# Tuning a minibinder against a cyanobacterial phytanoyl-CoA dioxygenase

The starting design was a 72-residue minibinder that lay across several strands of its target, phytanoyl-CoA dioxygenase from Cyanophyceae.

Target sequence: MQNITKHQHITRASGRCQTSYCHQPNNCHLWHRDSYPKLLSGVGKTINVYIALTEVNKFNGFEFIPNAKKDRNLSVKMTDPFSGNNFFEVTEKLAENSVPVILKPGQFVMFTDELIHRSVCNTSGQVRLSLTLRVTQPSVEVLPNYNPNYQQSVLL

Starting design: MPVFNLPRAALRGEPIPPDLDEDDEDYVSDLIDWAIERFPLDPDTRAELLAIDDSDEKAVRFAAFILQSMLS

Predicted structure:
């Protein structure tokens, strides 16, 4: 508690370890932004930090569509009732612009909550392990029904 | 999308630990421990991270350290 007061405007980070093995489809295989109105409140930007603990490639990781911040070619396929996050269908033309994320262990990428992305079903035959942090501006709150372990505060 | 790196030496020849049972309750914690043992950490930091009991806290603290070391 006292350590937090040393750093006015502490940027919170919440996160989890992510594993991927090709057994169970989930909604993250659908195109989405990391916008979670039932889990995050307030006004501000969120930065996602995705750290590879094992190799991340086109067979086990995720892909994104660059420059797709405008929603002209997006329609909502479903909304997750827990998080409030929208999952989209994108046009074939827009999907052709997708780029896989390629990371060696110990590399990471950062992206805003506006990035259209999806996880791919892991066909590599080996587990993919990564760490994800969600770094938020101080005005963004992590709501109580989010995973309690995401309440960790870190100095950045 | 720019890619950021840790120092290259710690990443050499590290295989995925294929003998971990993904159905094991400790599977995720064991994978995080495996990664902490392999990444370029000073001994005090490694010991501190490995001593964390909660796997989600361990993961967040490990990731925060990686990010902070890259900002230096």
């Amino acid at each position: 508690m006292q350590n937090i007061t040393k750093h006015q405007h502490i940027t919170r980070a919440s996160g989890r370890c992510q594993t991927s093995y090709c057994h169970q489809p989930n909604n993250c295989h659908l195109w989405h932004r990391d916008s979670y109105p039932k889990l995050l409140s307030g006004v501000g930007k969120t930065i996602n930090v995705y750290i590879a603990l094992t190799e991340v490639n086109k067979f086990n990781g995720f892909e994104f569509i660059p420059n797709a911040k405008k929603d002209r070619n997006l329609s909502v396929k479903m909304t997750d009732p827990f998080s409030g996050n929208n999952f989209f269908e994108v046009t074939e033309k827009l999907a052709e612009n997708s780029v896989p994320v390629i990371l060696k262990p110990g590399q990471f990428v950062m992206f805003t909550d506006e990035l259209i992305h999806r996880s791919v079903c892991n066909t590599s035959g080996q587990v993919r392990l990564s760490l994800t942090l969600r770094v938020t501006q101080p005005s963004v709150e992590v709501l109580p029904n989010y995973n309690p372990n995401y309440q960790q505060s870190v100095l950045l | 999308m720019p890619v950021f790196n840790l120092p290259r030496a710690a990443l050499r020849g590290e295989p995925i630990p294929p003998d971990l049972d993904e159905d094991d309750e400790d599977y995720v914690s064991d994978l995080i421990d495996w990664a902490i043992e392999r990444f370029p950490l000073d001994p005090d930091t490694r010991a501190e991270l490995l001593a964390i009991d909660d796997s989600d806290e361990k993961a967040v603290r490990f990731a925060a350290f990686i990010l902070q070391s890259m900002l230096s």

The binder's N-terminal loop ran along one target strand, with backbone hydrogen bonds from F4 to target F108 and from L6 to target G106. Its first helix rested on target C17, L53 and L129, while its third covered target I51, L131, L133 and the tail from Q152 to L156. All structures were predicted, and every effect came from comparing computed interfaces rather than from measurement.

1. The F4L candidate was predicted to bind about as tightly as the starting design, which remained the running best. The phenylalanine had lain against target F108 and M110. Leucine is also hydrophobic, but the candidate could not be placed reliably, so whether it kept those contacts was unclear.

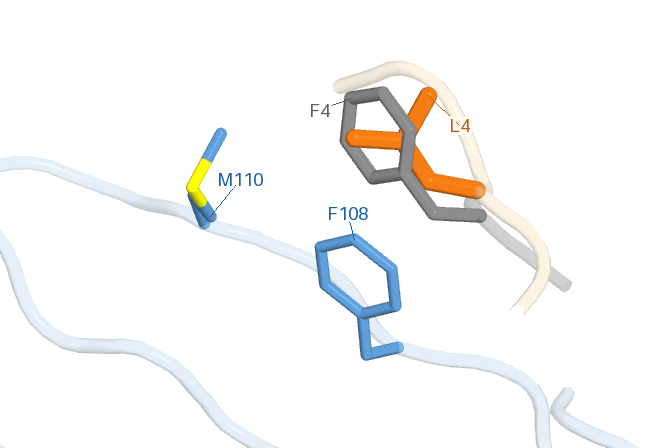
Binder mutation F4L beside target F108 and M110, with the old side chain gray, the new one orange and target residues blue. Only one of the repeated predictions is pictured each time, with dashes for its possible hydrogen bonds; some don't hold up in repeat predictions, and the text doesn't count them.

2. D56S/V60W left predicted binding essentially unchanged and was not kept. In the binder's third helix, D56 had grazed target N149, and V60 had sat against target G15 and Q152. The new complex was too uncertain to show how the much larger tryptophan was accommodated.

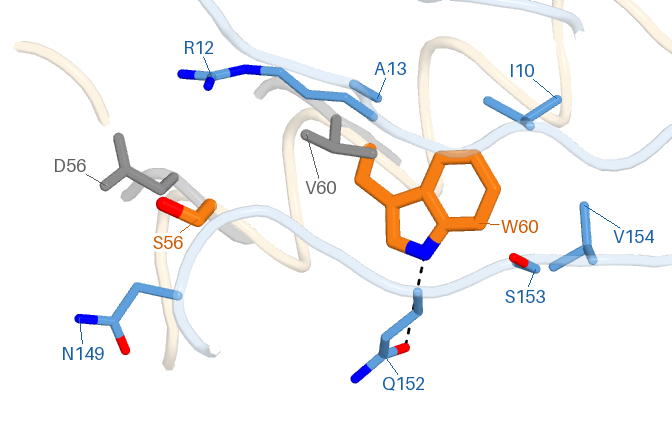
Binder mutations D56S/V60W with target A13, N149, Q152 and V154.

3. With F4A/I66V, the binder was predicted to bind more weakly, and the pair was dropped. Both mutations trimmed hydrophobic side chains, one from target F108 and M110, the other from target I51. Lost packing was a plausible cause, though no dependable structure supported it and neither mutation was tested alone.

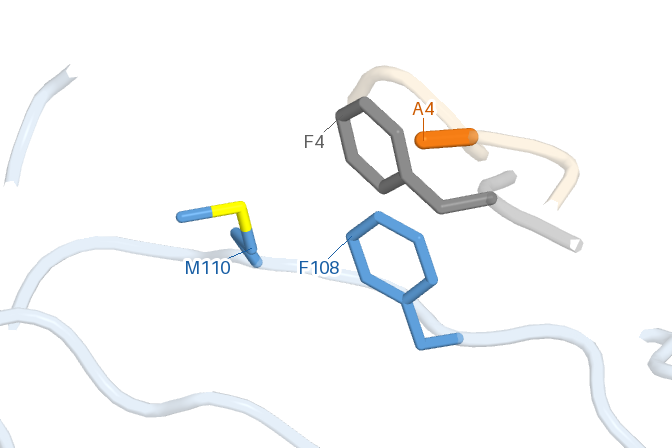
Binder mutation F4A next to target F108 and M110.

4. A35Q/R61K made no appreciable difference to predicted binding, so the starting design stayed. In the first helix, binder Q35 kept alanine's contact with target L53 and added a hydrogen bond to its backbone. Binder K61 only brushed target V154, much as the arginine had. An extra hydrogen bond thus did not guarantee a gain.

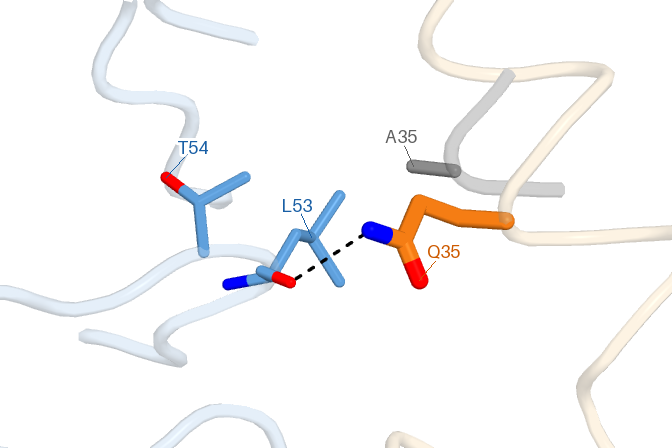
Binder mutation A35Q near target L53 and T54.

5. G13N was predicted to bind more tightly and became the running best. The loop glycine had made no lasting contact, whereas asparagine hydrogen-bonded to target E55 and leaned on target P105. Binder Y27 also picked up target Y21. The gain belonged to this single mutation, probably because a short amide could reach a polar partner at the edge of the site.

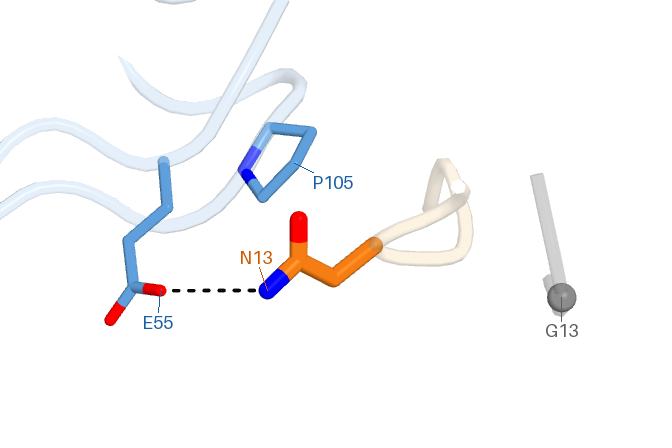
Binder mutation G13N with target E55 and P105, the old binder laid onto the new pose.

6. The N13S/A35E/A59N candidate was predicted to bind more weakly and was discarded. It replaced the asparagine that reached target E55, put a charge where alanine had met target L53, and placed an amide where another alanine had met target C17. Any of these could have been costly, and the candidate's position was too doubtful to distinguish them.

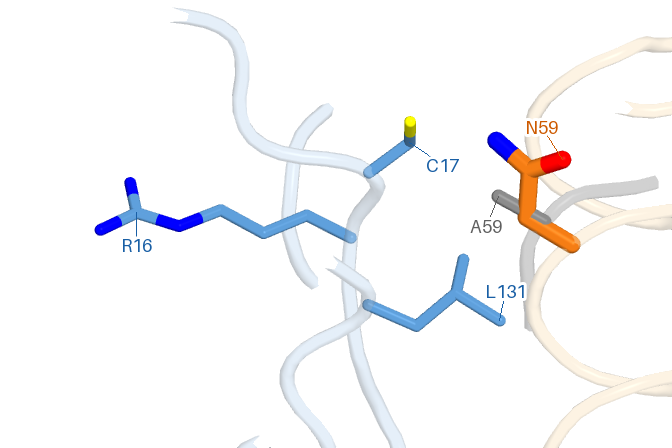
Binder mutation A59N among target R16, C17 and L131.

7. Tighter binding was predicted for L6F/D44E, and both mutations were carried forward. Binder L6 had touched target G106 and F108, with a backbone hydrogen bond to the former, yet F6 only skimmed G106. Position 44, in the second helix, stayed off the target. Elsewhere, binder F39 gained target L53 and binder L67 gained target V49. The benefit may have been indirect, since the mutated residues' own contacts did not explain it.

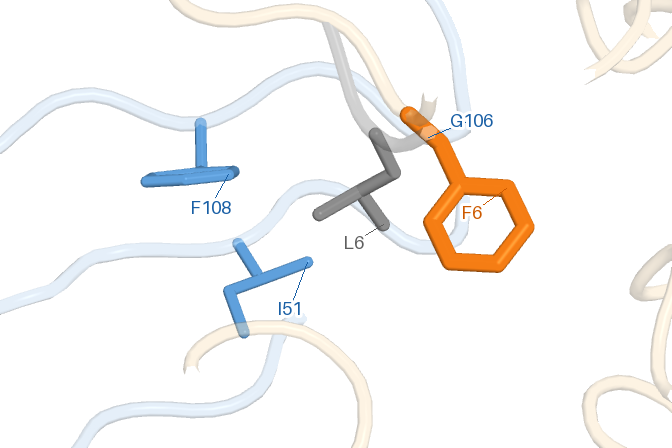
Binder mutation L6F near target I51, G106 and F108.

8. F4Y/V28E was predicted to bind more tightly and took over as the running best. Binder Y4 preserved the backbone hydrogen bond to target F108 and the packing against F108 and M110, while E28 gave up valine's faint contact with target C17. Binder L67 traded target V49 for target I4, which binder L71 also reached. Neither mutation could be credited separately.

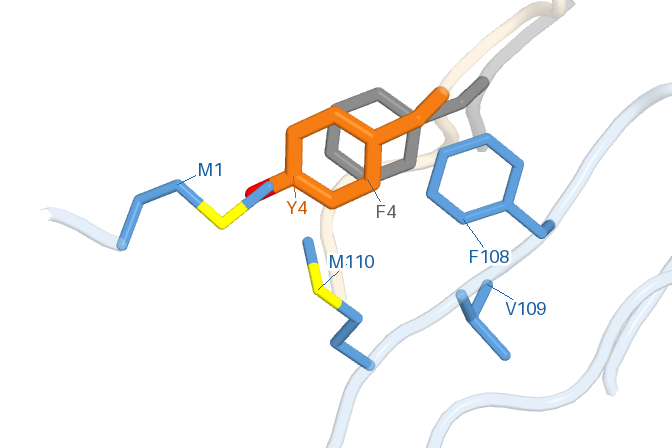
Binder mutation F4Y with target M1, F108, V109 and M110.

9. E28K/F39H was predicted to bind far more weakly and was rejected. Although binder K28 now touched target C17, H39 lost the phenylalanine's contacts with target L53 and G106. The backbone hydrogen bond from binder F6 to target G106, present in the running best, also vanished, as did binder I66's contact with target F108. The more polar histidine may have suited this hydrophobic patch poorly.

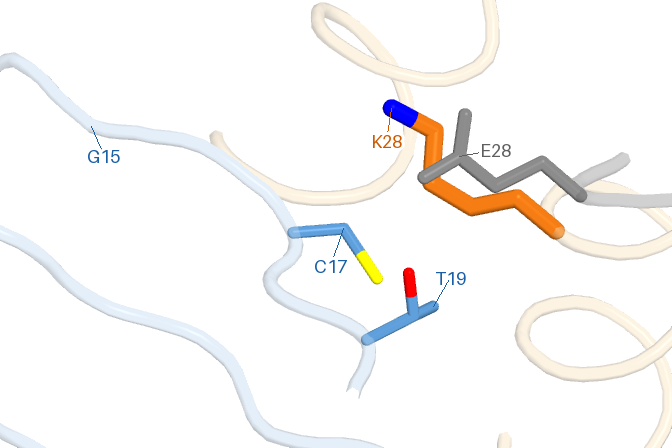
Binder mutation E28K beside target G15, C17 and T19.

10. For N5T/E22L, the prediction was weaker binding, and the running best stood. Binder T5 still hydrogen-bonded to target Q107, and L22 lay against target Y21 where glutamate had merely grazed target T19. These loop contacts did not account for the decline, although binder L67 and L71 both lost target I4.

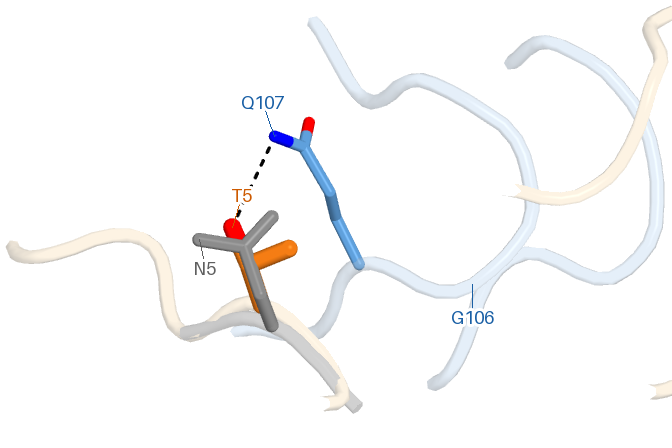
Binder mutation N5T next to target G106 and Q107.

11. M1W/Y4L came out level with the running best in predicted binding and was not adopted. Binder W1 retained target F64, V109 and F111 and added V101 and L115. Binder L4 still touched target F108 but lost its backbone hydrogen bond and target M110, and binder F6 lost its bond to target G106. Broader packing may have offset the loosened backbone pairing.

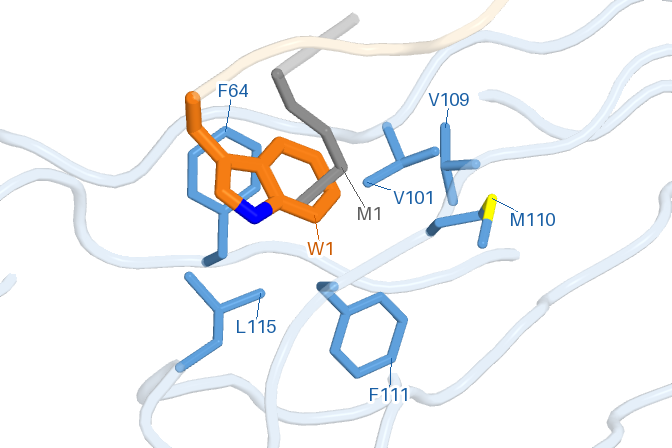
Binder mutation M1W among target F64, V101, V109, F111 and L115.

12. The L11V/I16V/V60F candidate was predicted to bind more tightly, and all three mutations were kept. In the binder's loop, V11 added target G106 to P105, and V16 exchanged target T54 for L129 while keeping V127. Binder F60 extended beyond valine's partners, target A13 and Q152, to L133 and V154, and formed a backbone hydrogen bond with target G15. The ring probably filled this space better, though its contribution was not isolated.

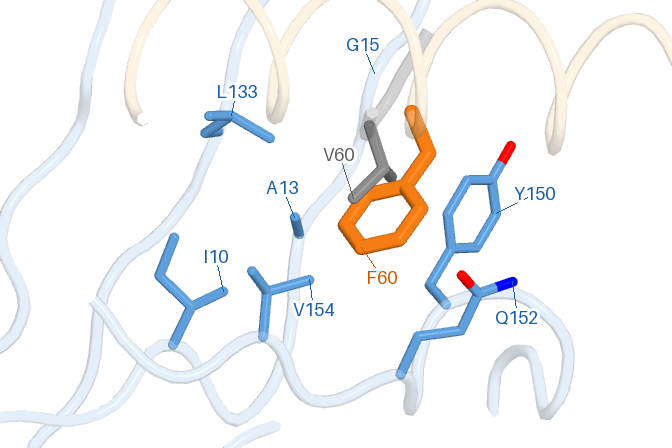
Binder mutation V60F with target A13, G15, L133, Q152 and V154.

13. Far weaker binding was predicted for V11I/F39L/F60E, which was set aside. The whole binder shifted: I11 left target P105 and G106, L39 moved from target L53 and G106 to I51, and E60 met target I10 instead of the ring's former partners. Binder N13 also lost its hydrogen bond to target E55. A charge in the partly hydrophobic site of binder F60 was one likely contributor.

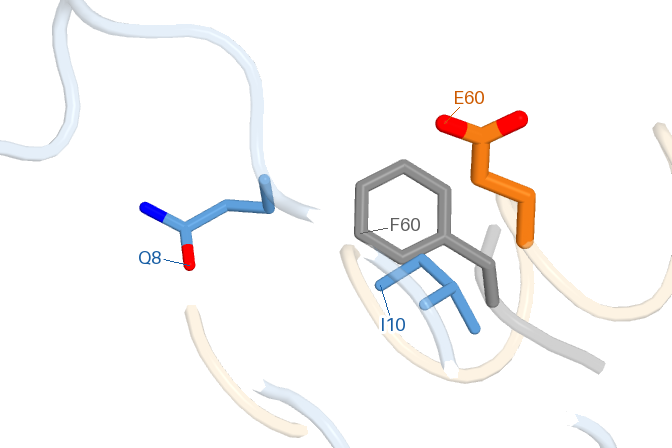
Binder mutation F60E near target Q8 and I10, the old binder laid onto the new pose.

14. With N13R/F60Y, the binder was predicted to bind far more weakly, so neither mutation was retained. Binder R13 lost both target E55 and P105. Binder Y60 hydrogen-bonded to the backbone of target S153 but gave up target L133 and the bond to target G15. Arginine may have been too long for its site, or the hydroxyl may have drawn the ring out of place.

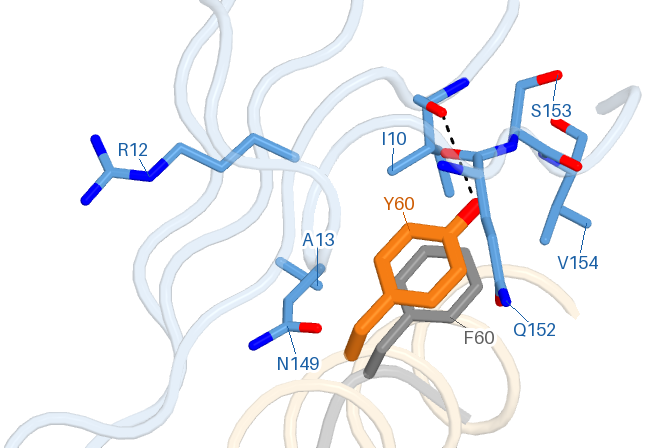
Binder mutation F60Y beside target A13, Q152, S153 and V154.

15. E57R/M70G was predicted to bind more tightly and became the running best. In the third helix, binder R57 settled against target Q152, which glutamate had hardly reached. Binder G70 lost methionine's contact with target M1 and most of that with target F108. Meanwhile, binder Y27, F60 and L67 gained target Y21, S14 and V49, respectively. A small resettling may have outweighed the lost packing, but the two mutations' roles could not be separated.

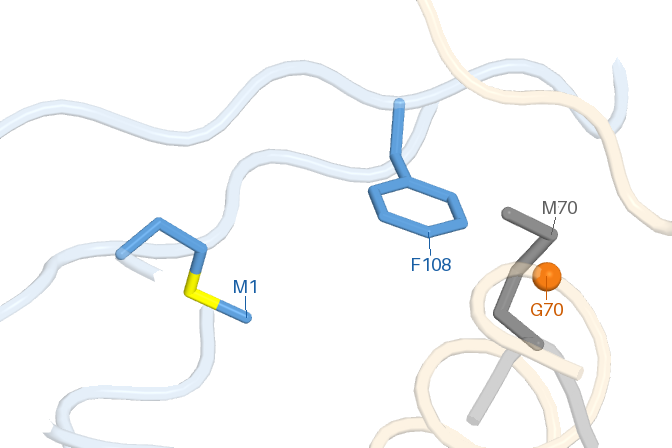
Binder mutation M70G next to target M1 and F108.

16. The E28D/F62G candidate was predicted to bind far more weakly and was dropped. In the running best, binder E28 had touched target C17, and binder F62 had covered target L53 and L131. No trustworthy arrangement emerged for the candidate, but glycine plausibly removed important packing and destabilized the middle of the third helix.

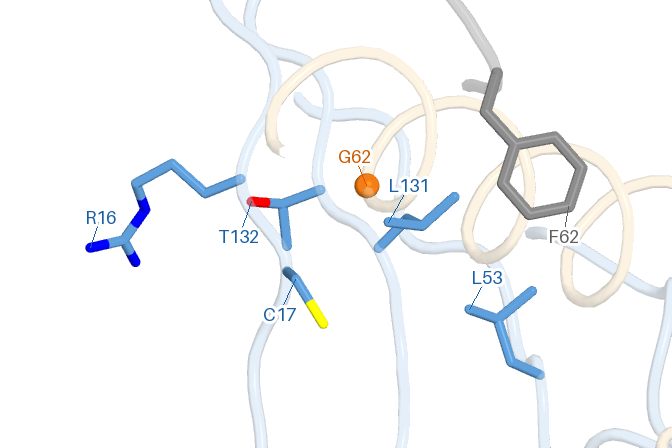
Binder mutation F62G with target C17, L53 and L131, the variant laid onto the earlier design's pose.

The overall best was candidate 15, which carried F4Y/L6F/L11V/G13N/I16V/V28E/D44E/E57R/V60F/M70G. It was predicted to bind far more tightly than the starting design, and its interface was modelled with confidence.

Final design: MPVYNFPRAAVRNEPVPPDLDEDDEDYESDLIDWAIERFPLDPETRAELLAIDDSDRKAFRFAAFILQSGLS

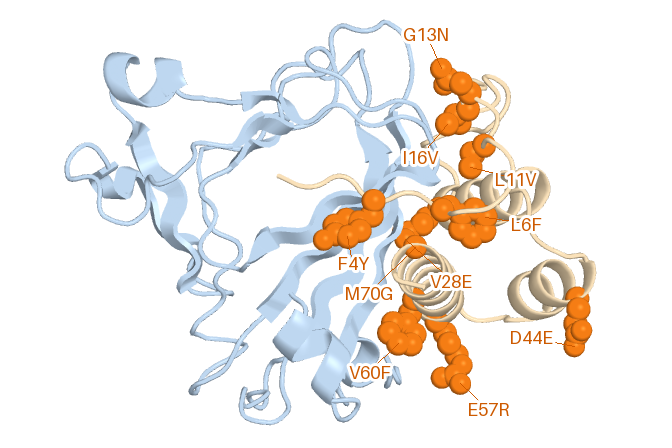
The final complex, with the target pale blue, the binder pale orange and the side chains that differ from the start as orange spheres.

The predictions favored a binder whose N-terminal loop paired its backbone with target G106 and F108. The best design had aromatic residues at binder positions 4 and 6, although leucine at 4 appeared tolerated, and a hydrophobic residue at 1 over target F64, V109 and F111. Asparagine at binder position 13 was the only individually demonstrated gain in predicted binding. It remained against target P105 in the final model, though its hydrogen bond to target E55 was no longer evident.

They also favored phenylalanine at binder positions 39, 60 and 62, covering target L53, L131, L133 and V154. Alongside these, nonpolar A63, I66 and L67 of the binder lay on the target's strands, and binder Q68 hydrogen-bonded to the backbone of target L155. The predictions argued against replacing those phenylalanines with smaller, more polar or charged residues, or giving up binder N13, although each warning came from combined mutations. Added hydrogen bonds or bulk did not reliably help, and the favored designs kept this central hydrophobic packing intact.